Q: The target is a response regulator transcription factor from Sphingomonadales, and the starting design is a 94-residue minibinder.

Target sequence: MVPAHDQQAAQSYYVYVVDDDRDVRRSLSFMLGTSDTRSHPFGSGADFLDALPDLIPGCVLLDLKMPRMDGFQVMAELGRRNVDWPVIVMTGYGEVPTAVRAMKQGAVDFIEKPFSEEALLGCLSTAFALLDERETASRRRRAARERVDQLTARETEVLEGLLAGESNKQLAERLGISLRTVEMHRGNMMDRLAVANLAEALTLALEAGMTAATPDRVA

Starting binder: MSEFSTVADAKLFKEFIQEFRGLQPGRPEYFELVPGVFVELEILPPSQAARVDPEQVERQPGAEQFVHIRIMSDDPALVKKYGDQSRDFARSLN

Predicted starting complex, target first:
């Protein structure tokens, strides 16, 4: 049994095959499936994009020449939706300029049809490594955000000020509280984040995407 | 022309390789996997599947239908390569 028992972000990589040619989809789907790689075929760019909100992150094998919506249009729409899944473009013979254009628009690789098994699996191995890297970073950001979101409003204000380089005294003055109260919030913040030192707290805050406090205007 | 055959539980096959979820009895699919290597997929009842690969059928006694995976090529080495790959895949679905 494939890792149905492991529902966590362990290595269930999907390949989304987007190509209007039924023979290409059949060949790729069989090759991938018998090589222990899950795939989901799409006969058009529009069908892929319509399904996209329900798909888990994966690699996209994308034909550039398709009727109605070509591969460049699919890539542009992925960019507009902030989807950074690796895209490998599939090209016909002699289409190097087209492949170069796709690479400039964010494709991570290209392969020429008809594929060798070695070329296909090699490109996918690299793309899966990139996907894993991007998804790990995304999970770290979400986890950091969740930890920071557990802070009280005052603890958050203290952390934001520390990101801006404010001293405890400067924080106390800006927030209208005593220095001892700032020190209490800082200690509680460190405890709630379960970090050992200020550098760790600041690193976590940056990972969470926290914005440093904006200094008050001088009146 | 050399060939190799095995069978896999049709429900599991279709769930894993969704391109073939529309595969039906009496409507075999035929395609070129890589240059010079051809694949035929056909739904078989257990009795017919047992004639193809009885060991594989015995591994899945609850299967209602099987996919007959047939690998064909003029190159016996390619039949062995993709035949072995297909057999290993079919066994992984158990």
């Amino acid at each position: 049994m494939v890792p149905a028992h492991d529902q966590q972000a362990a290595q269930s990589y999907y390949v989304y095959v987007v190509d209007d040619d039924r023979d290409v989809r059949r060949s790729l789907s069989f090759m991938l499936g018998t090589s222990d790689t899950r795939s989901h075929p799409f006969g058009s760019g529009a069908d892929f994009l319509d399904a996209l909100p329900d798909l888990i992150p994966g690699c996209v094998l994308l034909d550039l020449k398709m009727p109605r919506m070509d591969g460049f249009q699919v890539m542009a729409e992925l960019g507009r939706r902030n989807v950074d899944w690796p895209v490998i473009v599939m090209t016909g013979y002699g289409e190097v300029p087209t492949a170069v254009r796709a690479m400039k628009q964010g494709a991570v690789d290209f392969i020429e049809k008809p594929f060798s098994e070695e070329a296909l699996l090699g490109c996918l191995s690299t793309a899966f490594a990139l996907l894993d890297e991007r998804e790990t970073a995304s999970r770290r950001r979400r986890a950091a955000r969740e930890r920071v979101d557990q802070l009280t409003a005052r603890e958050t204000e203290v952390l934001e000020g520390l990101l801006a380089g404010e001293s405890n005294k400067q924080l106390a003055e800006r927030l209208g509280i005593s220095l001892r109260t700032v020190e209490m919030h800082r200690g509680n913040m460190m405890d709630r984040l379960a970090v050992a030192n200020l550098a760790e707290a600041l690193t976590l805050a940056l990972e969470a995407g926290m914005t440093a406090a904006t200094p008050d205007r001088v009146a | 022309m050399s060939e190799f055959s095995t069978v896999a539980d049709a429900k599991l096959f279709k769930e894993f390789i969704q391109e073939f979820r529309g595969l039906q009895p009496g409507r075999p699919e035929y395609f070129e996997l890589v240059p010079g290597v051809f694949v035929e997929l056909e739904i078989l009842p257990p009795s017919q599947a047992a004639r193809v690969d009885p060991e594989q059928v015995e591994r899945q006694p609850g299967a209602e239908q099987f996919v007959h995976i047939r690998i064909m090529s003029d190159d016996p080495a390619l039949v062995k390569k993709y035949g072995d790959q297909s057999r290993d895949f079919a066994r992984s679905l158990n």

How does the binder sit?

A: It lies along a target helix. Binder residues F13, F20, F31, L33, V39, L41, I69 and I71 surround the target's F30. To one side, binder E19 and E29 pair with target arginines; to the other, the binder's fourth helix meets target T34 and E117. All structures and binding effects here are computed, and would need experiments to confirm them.

Q: What does the first step, Q85R in the binder's fourth helix, do?

A: It is predicted to weaken binding greatly. Q85 hydrogen-bonds to target T34 and S35, whereas the arginine variant cannot be placed reliably. A longer, charged side chain may fit poorly beside these small polar residues. The starting design remains the parent sequence, the best so far and the basis for the next step.

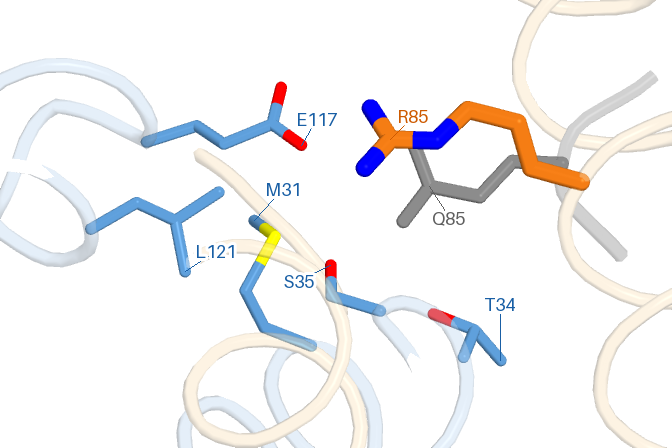
Q85R overlaid on the parent's pose, with the old side chain gray, the new one orange and target residues, including T34, S35 and E117, blue. The close-ups each come from a single predicted structure, whose polar contacts are dashed; the text goes by what most predictions agree on, which may be fewer bonds.

Q: What about Y82N with F89N, in the same helix?

A: The pair is predicted to destabilize the complex severely and is dropped. Y82 lies against target M31 and hydrogen-bonds to E117, while F89 covers target G33 and T34. The variant has no dependable pose, plausibly because asparagines cannot replace the aromatic surface, though neither substitution can be blamed alone.

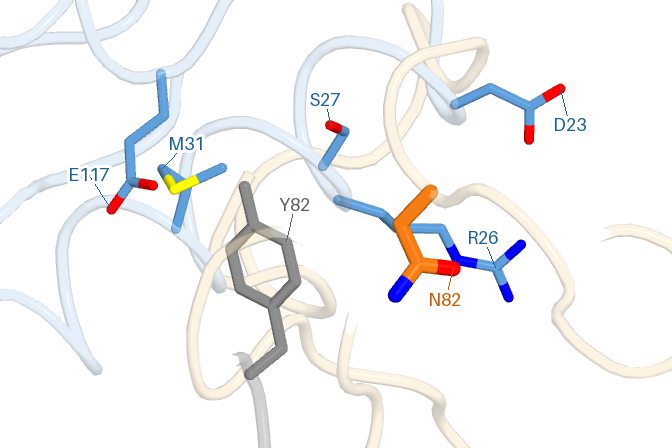
Y82N on the parent's pose, with target S27, M31 and E117.

Q: And Q48E, in the second helix?

A: This is predicted to strengthen binding, and E48 joins the parent sequence. Neither glutamine nor glutamate keeps a steady contact with the target, so the contacts do not explain the gain.

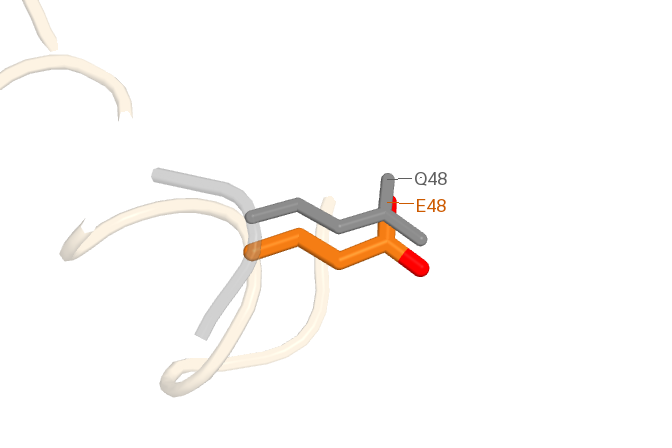
Q48E, with no target residue near enough to draw.

Q: How does Q85K fare on that background?

A: Binding is predicted to weaken sharply, so Q85 stays. In this parent it only grazes target T34, S35 and E117, yet lysine leaves the binder's placement uncertain. Together with the arginine result, this suggests that a long, positive side chain is the problem, more than lost hydrogen bonds.

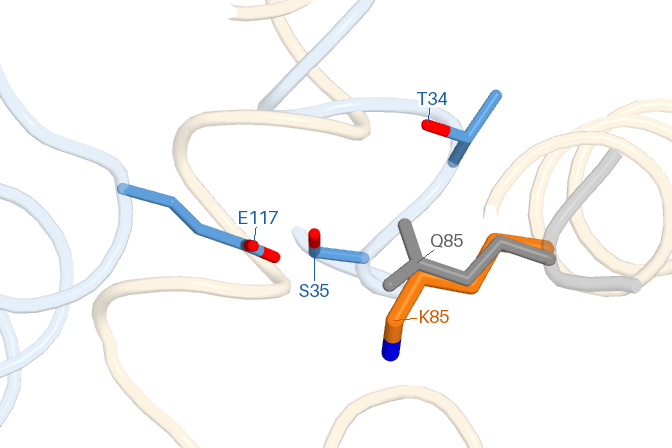
Q85K on the parent's pose, beside target T34, S35 and E117.

Q: What happens with E19F, in the loop after the first helix?

A: It is predicted to destabilize the complex greatly and is discarded. E19 forms a salt bridge with target R25 and rests against R26, S29 and P41. Phenylalanine removes the charge and adds bulk, either of which could explain why no reliable pose emerges.

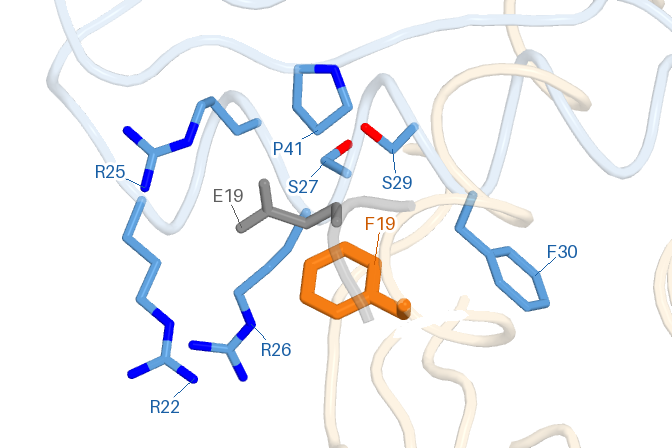
E19F on the parent's pose, among target R25, R26, S29 and P41.

Q: What of F20I in that loop, combined with L33E in the second strand?

A: Together they are predicted to weaken binding substantially, and neither is kept. F20 contacts target R26 and F30; L33 contacts target F30 and M31 and makes a backbone hydrogen bond to S27. The new contacts are uncertain. Losing a ring or burying a charge could each disrupt the packing around F30, but this step cannot separate them.

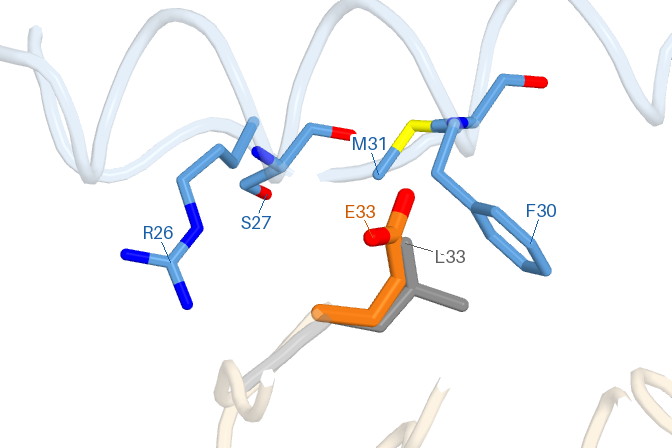
L33E on the parent's pose, near target S27, F30 and M31.

Q: And F89P, back in the fourth helix?

A: Proline is predicted to destabilize the complex severely, so F89 is retained. The ring covering target G33 and T34 is gone, and the binder has no clear placement. Proline also lacks a backbone amide hydrogen and may distort the helix.

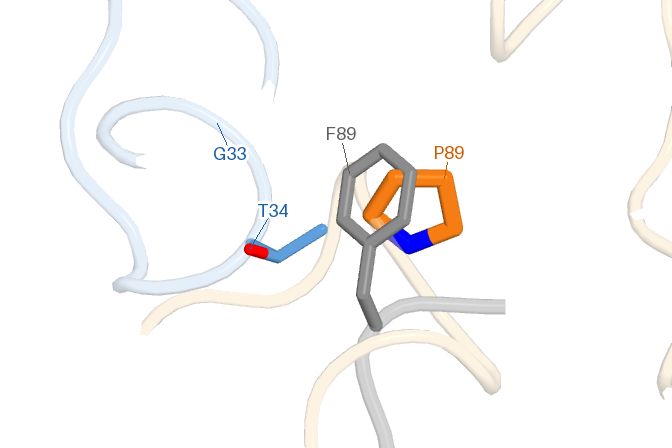
F89P on the parent's pose, next to target G33 and T34.

Q: What does E19K do?

A: It is predicted to weaken binding greatly and is set aside. Lysine puts a positive charge where glutamate pairs with target R25. Repulsion is plausible, although the variant's pose is too uncertain to show it.

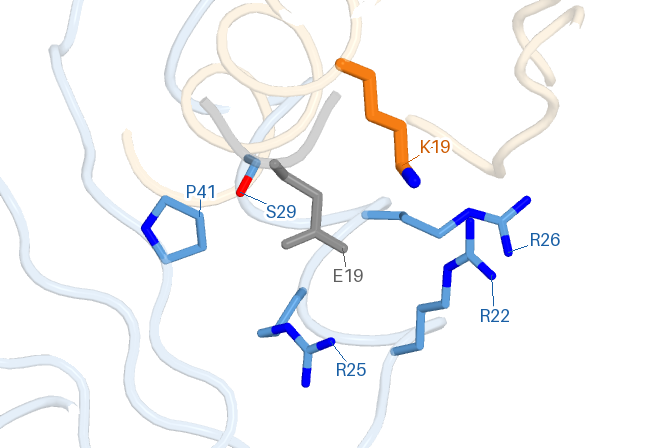
E19K on the parent's pose, with target R22, R25 and R26.

Q: How about E19Y?

A: Tyrosine is predicted to destabilize the complex markedly, leaving the parent sequence unchanged. No trustworthy pose results. Its hydroxyl can form hydrogen bonds, but presumably cannot stand in for the salt bridge to target R25.

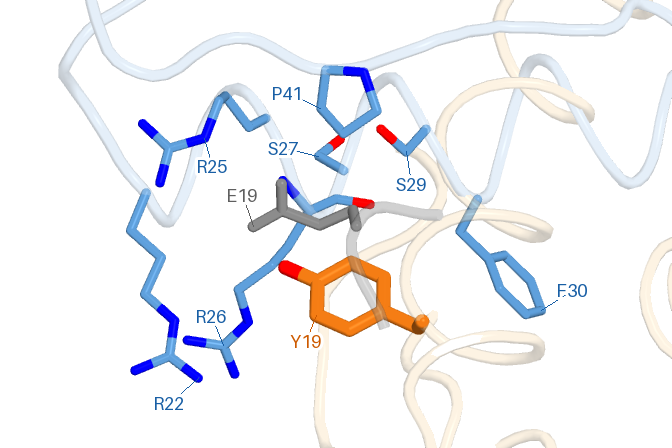
E19Y on the parent's pose, near target R25, R26 and S29.

Q: And E19L?

A: Binding is again predicted to weaken greatly, and leucine is rejected. Its contacts are unresolved, but it is closer to glutamate in size, so aromatic bulk alone seems unlikely to explain the losses beside target R25.

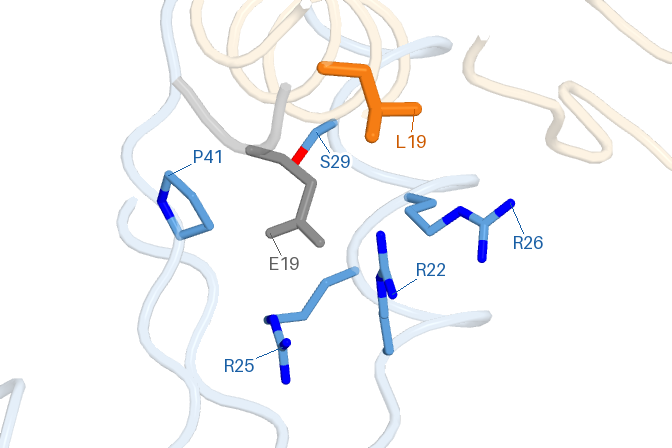
E19L on the parent's pose, beside target R25, S29 and P41.

Q: What about E19A?

A: Alanine is also predicted to destabilize the complex severely, with no settled pose, so E19 stays. A side chain this small should not crowd the target. All the replacements tried here remove the negative charge facing target R25, which is the likeliest common cause.

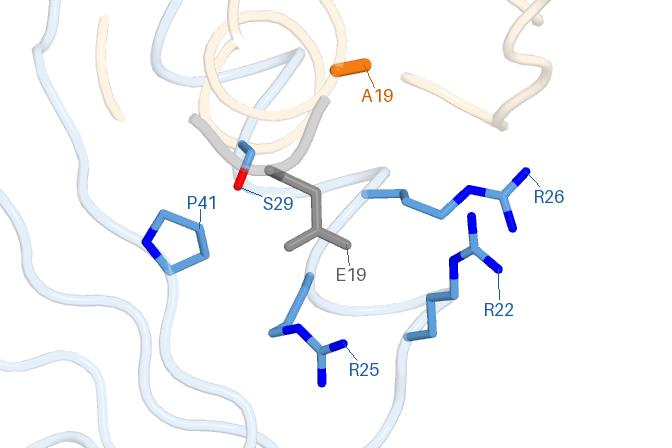
E19A on the parent's pose, with target R25, R26 and P41.

Q: How does F31L, in the second strand, turn out?

A: It is predicted to weaken binding sharply and is not carried forward. F31 lies across target R26, S27 and F30, while the leucine variant cannot be positioned with confidence. Leucine is still hydrophobic, so the broad, flat ring probably matters.

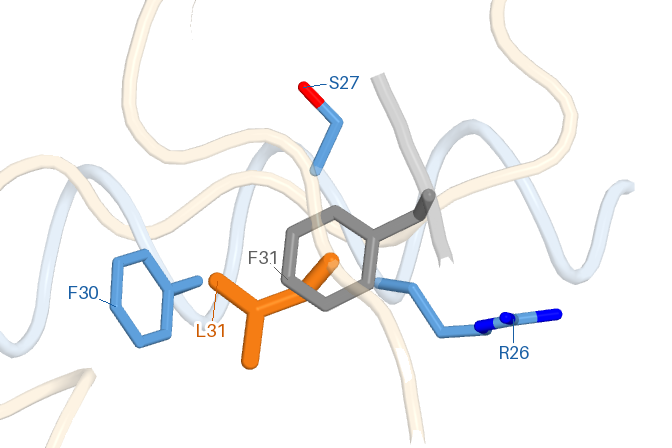
F31L on the parent's pose, against target R26, S27 and F30.

Q: What does Q18P do in the loop after the first helix?

A: It is predicted to stabilize the complex, and P18 joins E48 in the parent sequence. Q18 touches and hydrogen-bonds to target H40; proline gives that up and only brushes target S39 and P41. It may compensate by stiffening the loop that carries binder E19 and F20, though the contacts do not establish this.

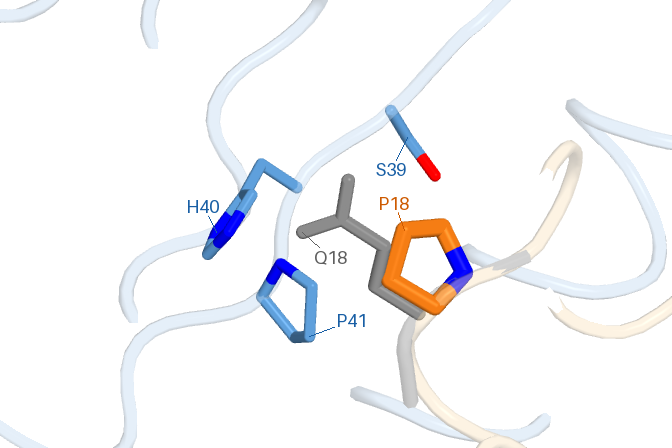
Q18P beside target S39, H40 and P41.

Q: And F16R, in the first helix?

A: Arginine is predicted to weaken binding greatly, so F16 remains. The ring rests on target G33, D36, T37 and R38, and the variant has no reliable arrangement. Arginine might in principle pair with D36, but lost packing or repulsion from R38 may outweigh that.

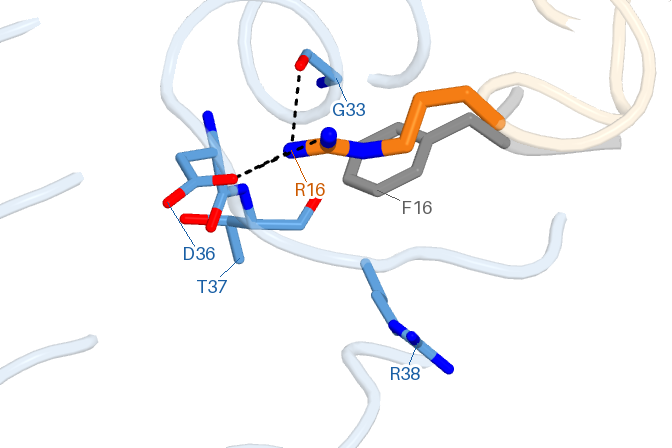
F16R with target G33, D36, T37 and R38.

Q: What about V39L, in the third strand?

A: This substitution is predicted to destabilize the complex severely and is dropped. V39 touches target F30, whereas leucine's position is uncertain. Its extra carbon and different branching may not fit the pocket around that ring.

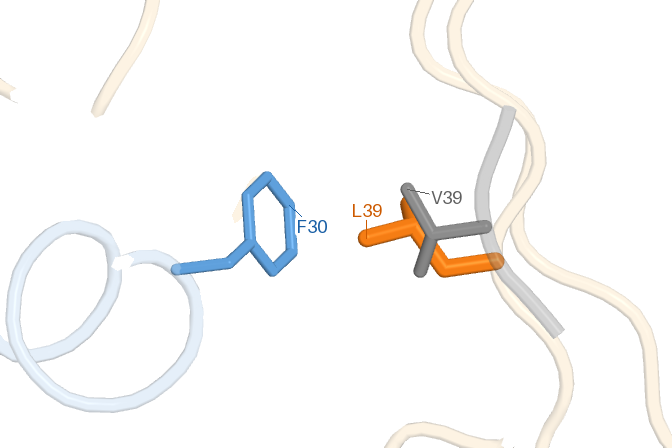
V39L next to target F30.

Q: How does P35I, in the loop after the second strand, fare?

A: It is predicted to weaken binding greatly, and P35 is kept. Proline only skims target F115, so that contact hardly explains why the variant lacks a clear pose. The loop may depend on proline for its shape.

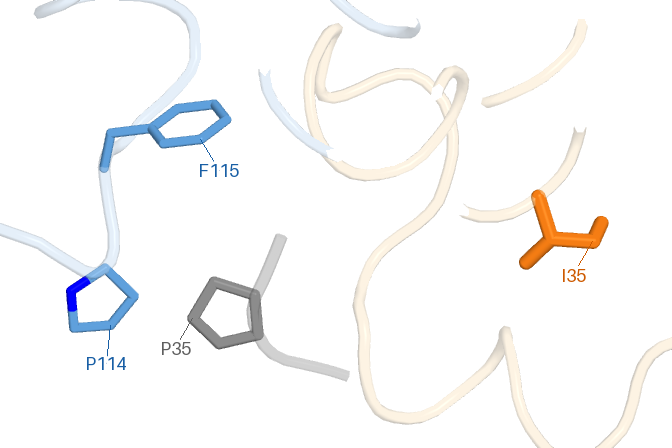
P35I on the parent's pose, near target P114 and F115.

Q: And R27K in a loop, together with Y30R in the second strand?

A: The pair is predicted to strengthen binding greatly, and both enter the parent sequence. Binder position 27 has no lasting target contact before or after, and position 30 only grazes target R26 either way. Meanwhile, binder Q85 loses its packing against target T34 and its hydrogen bonds to T34 and S35. These contacts do not explain the gain, and neither substitution can take the credit alone.

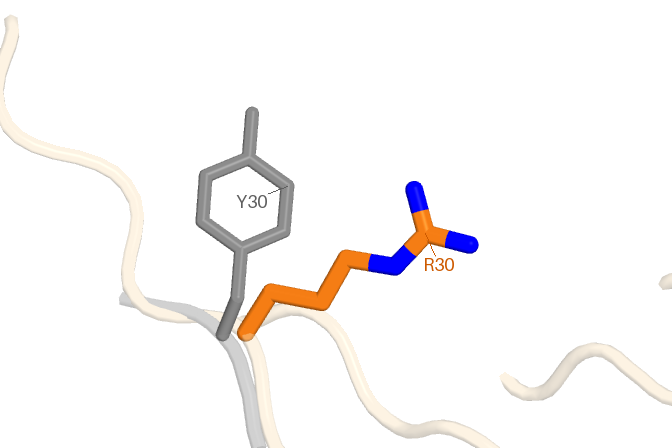
Y30R, with no target residue close enough to show.

Q: Which design is best overall?

A: The one carrying Q18P, R27K, Y30R and Q48E. It is predicted to bind far more strongly than the starting design, and its interface is modelled with confidence.

Final binder: MSEFSTVADAKLFKEFIPEFRGLQPGKPERFELVPGVFVELEILPPSEAARVDPEQVERQPGAEQFVHIRIMSDDPALVKKYGDQSRDFARSLN

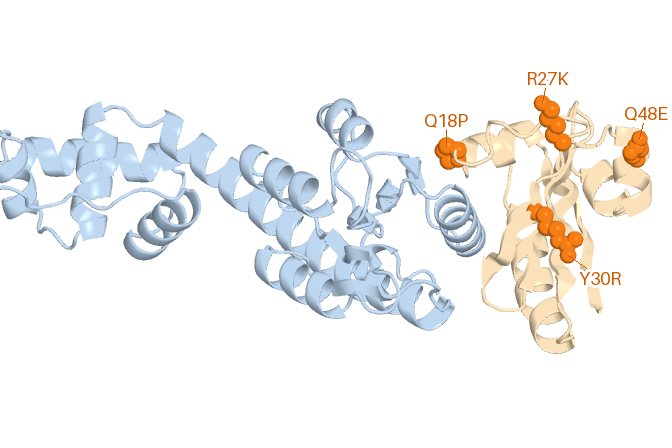
The whole final complex, with the target pale blue, the binder pale orange and side chains that differ from the start as orange spheres.

Q: What does this target want from a binder?

A: The predictions favor a closely fitted hydrophobic pocket around target F30, with an aromatic ring at binder position 31 and a compact valine at 39. Binder F20 and L33, changed only together, also line it, as do the untested F13, L41, I69 and I71. Aromatic binder residues F16, Y82 and F89 cover the neighboring surface.

They also favor complementary charges, most clearly binder E19 facing target R25. Binder E29 pairs with target R22 and R26, and binder K81 with target E117, though neither is varied. The predicted gains come from positions with little or no direct contact, so the predictions favor exploring the periphery while preserving the core. They argue against removing the acid at 19, replacing interface rings, putting a positive charge at 16 or 85, enlarging V39, replacing P35 with isoleucine or placing proline at 89.